Replacing side chains on a nanobody against a plasmid stabilization protein

The target is a plasmid stabilization protein from Candidatus Roizmanbacteria, possibly a single domain of it: MNYKLFYHPRSLKFLSKIERKTFLDLVEKIDNLIIIPWKIKQEIKKLPTAKNSYRLRVGKIRVVFEINHQNKIIYILDIDYRGNIY

The starting nanobody, numbered sequentially along its chain like the target: QVQLQESGGGLVQAGGSLTLSCAVSGLTSSDGSIGWFRQAPGKEREFVAAIQLLNSFPYYTDSVKGRFTISRDNAKNTVFLQMNSLKPEDTAVYYCAASRSSLLSALVRPEGYDYWGQGTQVTVSS

Co-folded model of the target and the binder:
């Protein structure tokens, strides 16, 4: 079964501000996170600061997400440009 | 069975306003989306705006940002498209559609929508 994606309000705020081409490219890559194992594993780093927390790289944009494997949920916690986010 | 019924279309002069309504029935998922698409004669159906039901996240195509507002009335299962500063190029049949998908990539594509209304004509005269 595929995981579900939920977005933190600050991630949605970022998405509302970017141009449509960038929005589409970004959300398509985020959607691929629900298919495990990830085909783009080299763009994903496990973060040391929290259990089941990761960072996805999309060009100059970074996506911080958390996985709840029990409930099969991926939480998109933050999205921002490189240098503004962990 | 999911059913969608648009209303509120009509003839309006350029610079005018219209509000479209989409009455939604039979949708059992709270994590889907309602979208508005439009089709002018001889053109493909194009995305206008959508709202994700769970978080009320609105998204707009670039040409309508600042002019159109999508909103919903949860108590009445109705989604609205407020269209201000209308232009002749906004002339089209407007379709309401529903998606069971929670994926944001599905918001902007006709292929991401499972149920469609019959359409309502909007005509903007110069």
């Amino acid at each position: 079964m595929n995981y579900k994606l939920f977005y933190h309000p600050r991630s949605l705020k970022f998405l509302s501000k970017i141009e449509r081409k960038t929005f589409l490219d970004l959300v398509e890559k985020i959607d691929n996170l629900i298919i495990i194992p990830w085909k783009i594993k080299q763009e994903i780093k496990k973060l040391p600061t929290a259990k089941n927390s990761y960072r996805l790289r999309v060009g100059k944009i970074r996506v911080v997400f958390e996985i709840n494997h029990q409930n099969k949920i991926i939480y998109i916690l933050d999205i921002d440009y490189r240098g503004n986010i962990y | 069975q999911v059913q969608l019924q648009e209303s509120g279309g009509g003839l309006v002069q350029a610079g005018g306003s219209l509000t479209l309504s989409c009455a939604v029935s039979g949708l059992t998922s709270s994590d889907g989306s309602i979208g508005w698409f439009r089709q002018a004669p001889g053109k493909e159906r194009e995305f206008v705006a959508a709202i994700q039901l769970l978080n009320s996240f609105p998204y707009y195509t670039d040409s309508v940002k600042g002019r159109f507002t999508i909103s919903r009335d949860n108590a009445k299962n109705t989604v609205f498209l407020q269209m201000n500063s209308l232009k002749p190029e906004d002339t089209a049949v407007y379709y309401c559609a529903a998606s069971r998908s929670s994926l944001l990539s599905a918001l902007v594509r006709p292929e991401g929508y499972d149920y469609w209304g019959q359409g309502t004509q909007v005509t903007v005269s110069s």

Every structure here is a computer model of the two proteins together, and every binding outcome is a prediction drawn from such models.

The first step puts glutamate in place of the binder's Ser102, in CDR3, and is predicted to be helpful. Serine has no lasting contact with the target, whereas the longer, negatively charged glutamate forms a salt bridge with the target's Lys4. The binder's Phe57 and Tyr59 also gain contacts around target residues Leu15, Ser16 and Ile18, so the benefit may extend beyond the charge pair. This design becomes the baseline, the one on which further replacements are made and judged.

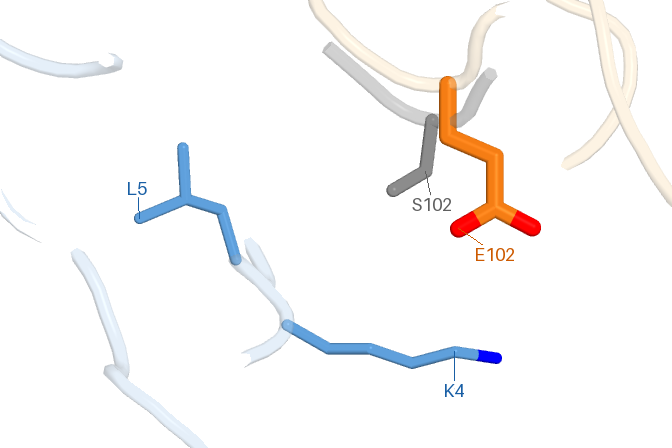
Glutamate in place of Ser102 near the target's Lys4 and Leu5, with the old side chain gray, the new one orange and target residues blue. Dashes in these pictures mark polar contacts in a single prediction; some don't hold up in repeat predictions, and the text doesn't count them.

Histidine in place of Ser105, also in CDR3, scores far below the baseline. Serine fits against the target's Val27 and Glu28 and hydrogen bonds to its Asp31. Histidine preserves the hydrogen bonding but loses Val27, and the binder's Arg109 leaves the target's Leu24. The ring is probably too bulky to sit so close to this helix.

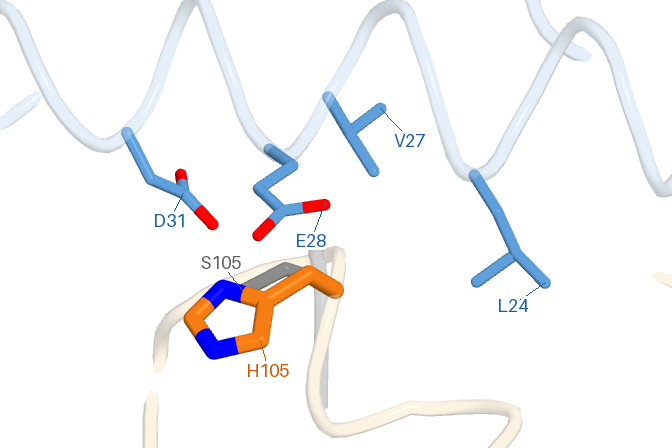
Histidine in place of Ser105, with the target's Leu24, Val27, Glu28 and Asp31.

With leucine in place of Tyr59, in CDR2, the change is expected to hurt badly. Tyrosine lies against the target's Ser16, Arg20 and Phe23 and hydrogen bonds to the backbone of Ile18, Glu19 and Arg20. Leucine, shorter and without a polar tip, retains only Phe23. The binder's Phe57 also loses contacts and the Glu102 salt bridge disappears, suggesting that tyrosine steadies the wider interface.

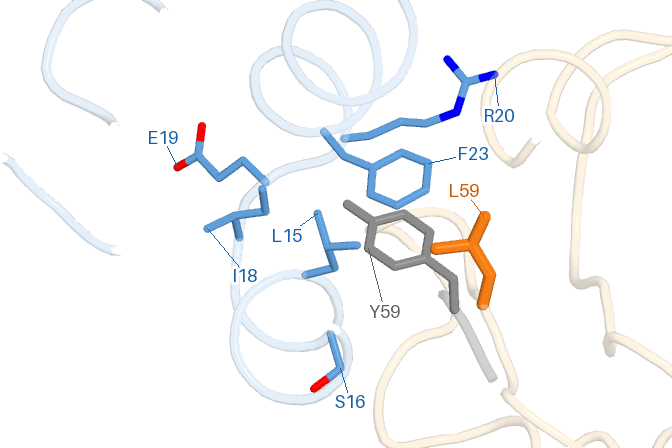
Leucine in place of Tyr59, with the target's Ser16, Ile18, Glu19, Arg20 and Phe23.

Tyrosine in place of Leu103, in CDR3, is predicted to be harmful. Leucine rests against the target's Asp31, and tyrosine keeps that contact while reaching the target's Leu5 and Ile34. The contacts do not explain the decline, but they show that touching more of the target need not improve a design.

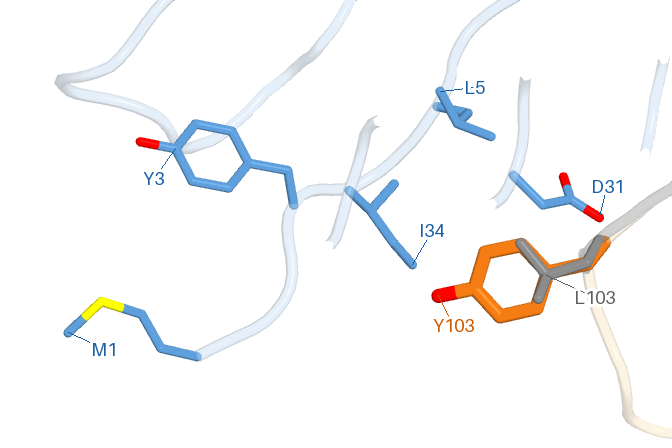
Tyrosine in place of Leu103, with the target's Leu5, Asp31 and Ile34.

The next step, histidine in place of Phe57 in CDR2, scores well below the baseline. Phenylalanine covers a largely hydrophobic patch formed by the target's Leu12, Leu15, Ser16 and Phe23. The smaller, more polar histidine reaches only Leu12, and the binder's nearby Tyr59 loses some of its backbone hydrogen bonds. The patch appears to need a large nonpolar ring.

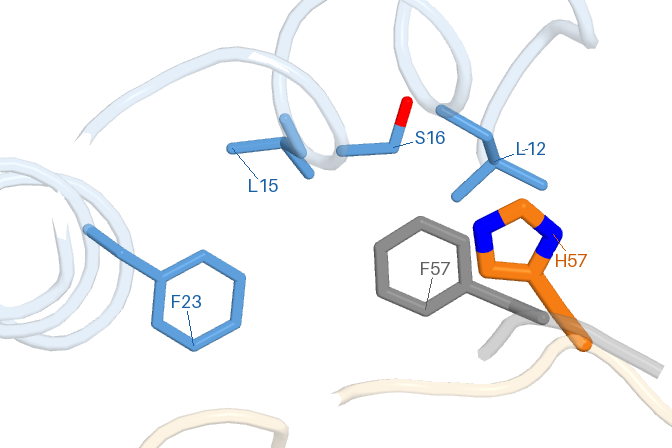
Histidine in place of Phe57, with the target's Leu12, Leu15, Ser16 and Phe23.

Isoleucine in place of Leu103 is predicted to be very harmful. Both isomers touch the target's Asp31, and the only contact lost is between the binder's Tyr59 and the target's Ser16, which hardly accounts for so large a drop. Isoleucine branches closer to the backbone, which may suit this loop poorly.

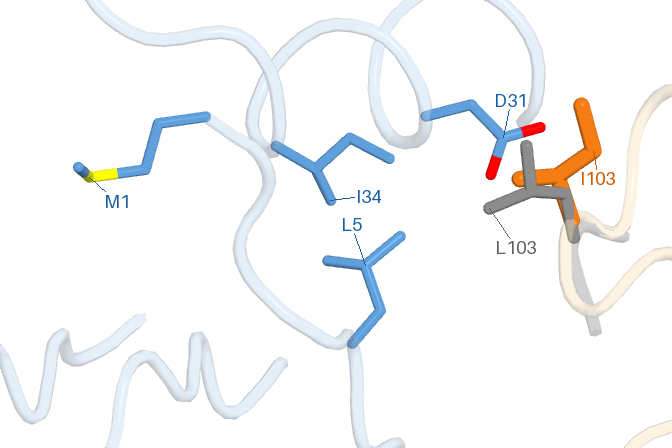
Isoleucine in place of Leu103, with the target's Leu5, Asp31 and Ile34.

Phenylalanine in place of Tyr59 is expected to hurt. Removing the hydroxyl leaves the ring against the target's Phe23, but the backbone hydrogen bonds go, along with the contacts to Ser16 and Arg20. The binder's Phe57 also slips off the target's Leu15 and Phe23. The penalty is milder than with leucine, so ring and hydroxyl probably both contribute.

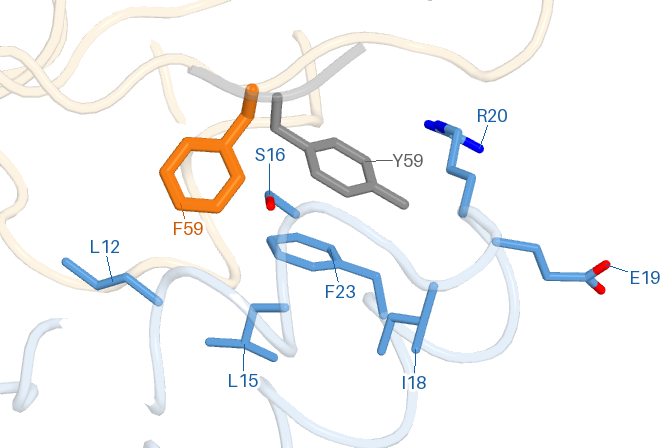
Phenylalanine in place of Tyr59, with the target's Ser16, Ile18, Glu19, Arg20 and Phe23.

Phenylalanine in place of Leu54 and proline in place of Phe57, both in CDR2, together score far below the baseline. The binder shifts on the target. Position 54 trades the target's Phe6 for Lys4 and Ile73, proline holds only Leu12 of the hydrophobic patch, and the binder's Tyr59 loses part of its grip. Removing the ring at 57 is a plausible cause, though the two replacements cannot be separated here.

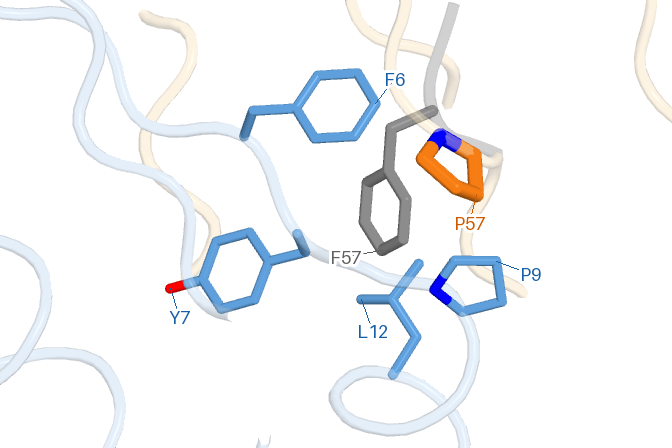
Proline in place of Phe57 near the target's Phe6, Tyr7, Pro9 and Leu12, with the old binder laid onto the new pose.

Valine in place of Leu104, in CDR3, is expected to hurt severely. Leucine nestles against the target's Tyr7 and Val27, bridging a strand and a helix. With valine, the model finds no reliable placement for the binder, so its contacts cannot be read. The shorter side chain may fail to fill a hydrophobic space that anchors the loop.

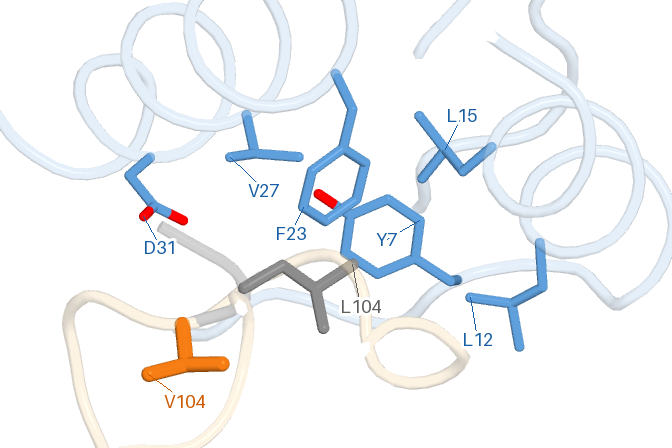
Valine in place of Leu104, with target residues including Tyr7, Phe23 and Val27.

Arginine in place of Leu54 scores above the baseline. Leucine touches only the target's Phe6. Arginine keeps that contact, lies along Lys4 and hydrogen bonds to the backbone of Leu5, while the binder's Asn55 gains the target's Tyr7. These additions seem to outweigh the positive charge now close to Lys4, the loss of the Glu102 salt bridge and a lost contact between Tyr59 and the target's Arg20. The baseline now carries Arg54 and Glu102.

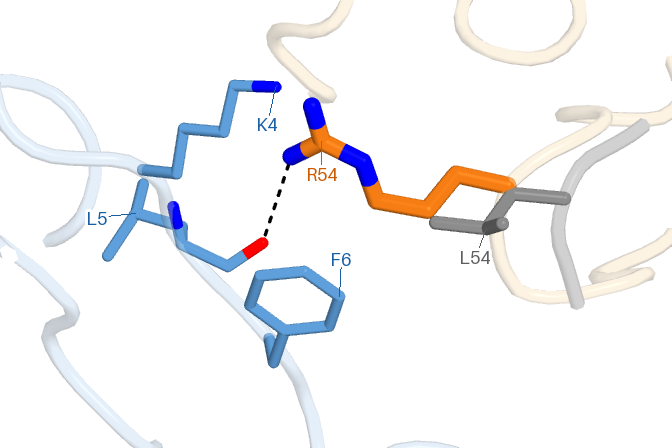
Arginine in place of Leu54, with the target's Lys4, Leu5 and Phe6.

Proline in place of Tyr59, combined with asparagine in place of Glu102, is predicted to be strongly harmful. Proline touches the target's Phe23 but cannot supply tyrosine's hydrogen bond to the Ile18 backbone. Asparagine gives up what is by now only a faint contact with the target's Lys4. Earlier steps make the missing tyrosine the likelier cause, although this pair does not isolate it.

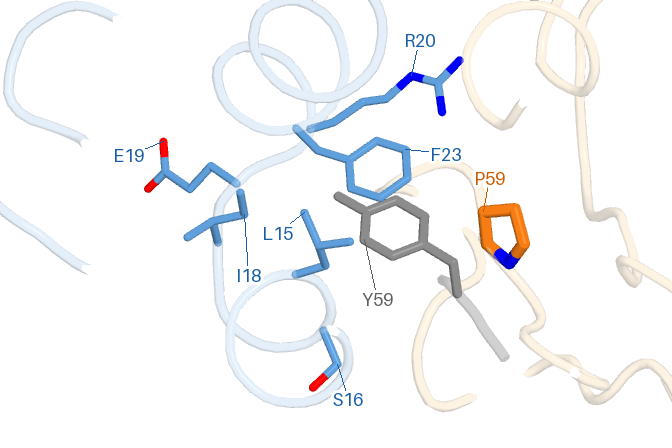
Proline in place of Tyr59, with the target's Ser16, Ile18, Arg20 and Phe23.

A step with leucine in place of Asn55, in CDR2, and serine in place of Ala106, in CDR3, is expected to help. Asparagine touches the target's Tyr7 and Leu12, while leucine keeps only Tyr7, perhaps offering that ring a better nonpolar partner. Neither residue at 106 makes a persistent target contact. Elsewhere, the binder's Tyr59 regains the target's Arg20 and Arg54 loses Phe6. The contacts give no clear explanation, and neither replacement can take the credit alone. Both join the baseline.

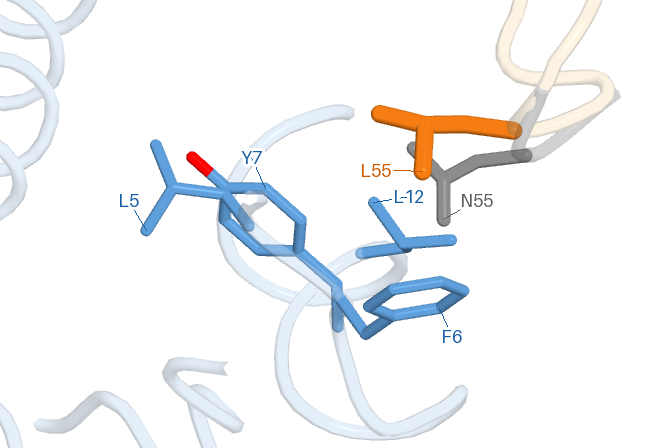
Leucine in place of Asn55, with the target's Leu5, Phe6, Tyr7 and Leu12.

Serine in place of the binder's own Asp31, in CDR1, is predicted to be harmless, with no gain either. This aspartate forms a salt bridge with the target's Lys4 in the starting design but only grazes it in the baseline, so serine, which makes no regular contact, probably has little to lose. The baseline keeps aspartate.

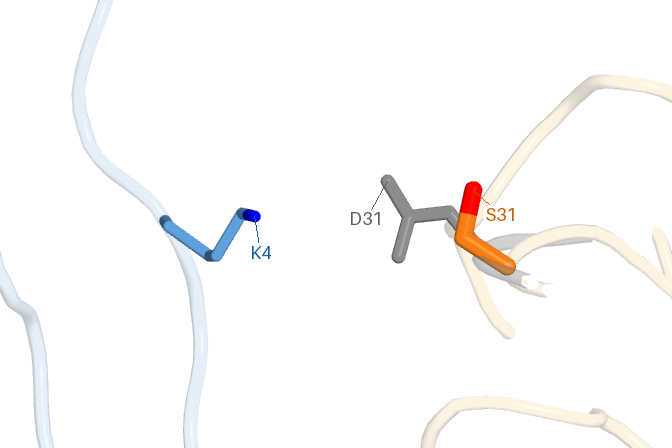
Serine in place of the binder's Asp31, with the target's Lys4.

Histidine in place of Pro58 and leucine in place of Tyr59, neighbors in CDR2, score below the baseline. Histidine brushes the target's Ser16, where proline has no consistent contact. Leucine again retains only the target's Phe23 and forfeits the backbone hydrogen bonds. The drop is smaller than for leucine alone, but the baseline has changed since then, so histidine cannot be credited with softening it.

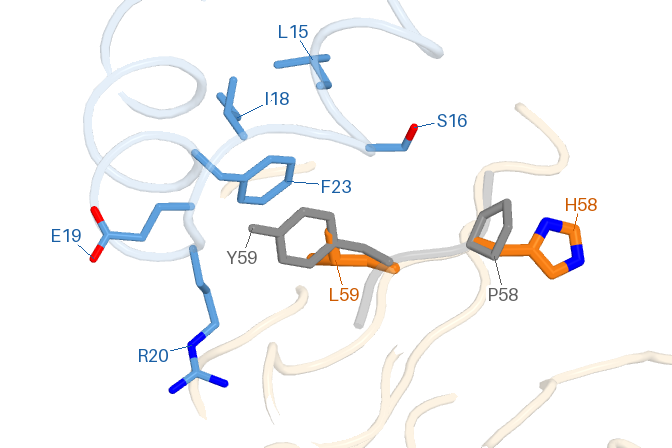
Histidine in place of Pro58 and leucine in place of Tyr59, with the target's Ser16, Ile18, Arg20 and Phe23.

Isoleucine in place of Phe57 is expected to hurt greatly. Although hydrophobic, it reaches only the target's Leu12 and abandons Leu15, Ser16 and Phe23. The binder's Tyr59 again loses contacts, this time with the target's Ser16 and Ile18. Taken with histidine and proline, this suggests that the patch needs phenylalanine's breadth as well as its nonpolar surface.

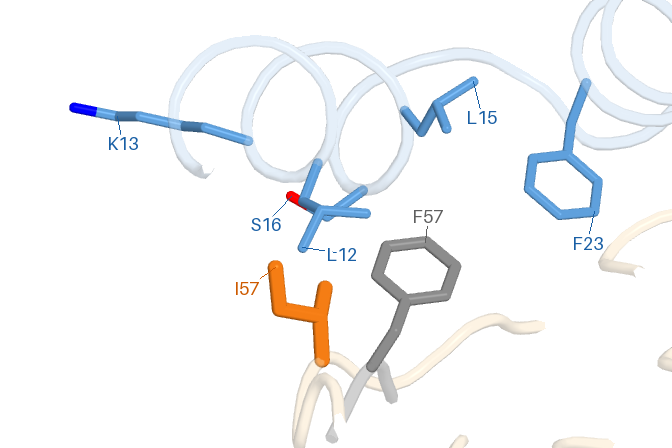
Isoleucine in place of Phe57, with the target's Leu12, Leu15, Ser16 and Phe23.

Proline in place of Leu103 and isoleucine in place of Leu107, both in CDR3, score far below the baseline. Position 103 still meets the target's Asp31, and position 107 still skims its Phe23. Elsewhere, the binder's Val108 loses Phe23 and Tyr59 loses Ser16 and Arg20, while Leu104 gains a backbone hydrogen bond to the target's Asp31. A reshaped loop could be responsible, through either replacement or both.

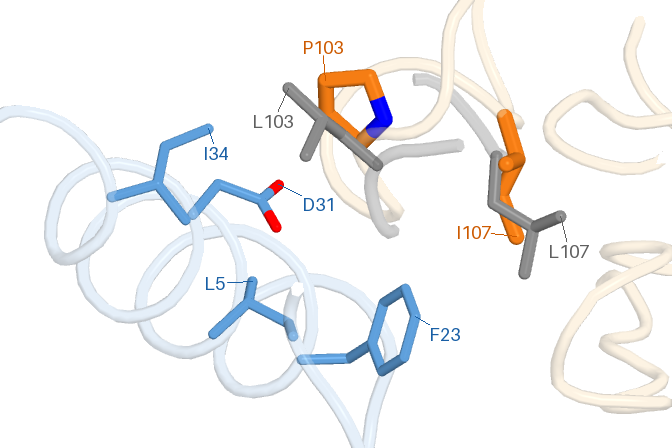
Proline in place of Leu103 and isoleucine in place of Leu107, with the target's Leu5, Phe23, Asp31 and Ile34.

The best design overall carries Arg54, Leu55, Glu102 and Ser106. It scores far above the starting nanobody, and its interface is modeled with confidence.

Its sequence is: QVQLQESGGGLVQAGGSLTLSCAVSGLTSSDGSIGWFRQAPGKEREFVAAIQLRLSFPYYTDSVKGRFTISRDNAKNTVFLQMNSLKPEDTAVYYCAASRSELLSSLVRPEGYDYWGQGTQVTVSS

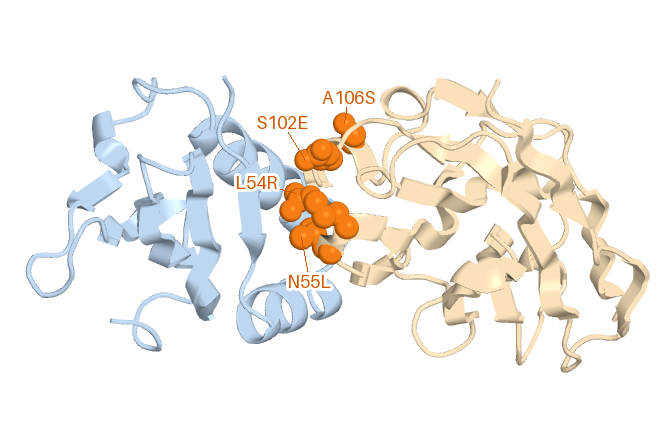
The whole final complex, with the target pale blue, the binder pale orange and side chains that differ from the start as orange spheres.

Against this target, the predictions favor a CDR2 with phenylalanine at 57, spread over the target's Leu12, Leu15, Ser16 and Phe23, and tyrosine at 59, hydrogen bonding to the target backbone from Ile18 to Arg20. In CDR3 they favor leucine at 103 beside the target's Asp31, leucine at 104 against Tyr7 and Val27, and a small serine at 105 bonding to Asp31. The binder's Val108 and Arg109, never varied, complete this face, with valine against the target's Phe23 and Leu24 and arginine paired with Glu28.

The predicted gains come from around this core: arginine at 54 reaching the target's Leu5 backbone, leucine at 55 together with serine at 106, and glutamate at 102, although its salt bridge does not persist. The predictions argue against removing the ring at 57 or the hydroxyl at 59, shortening 104, enlarging 105, or assuming that a similar hydrophobic residue can stand in for leucine at 103.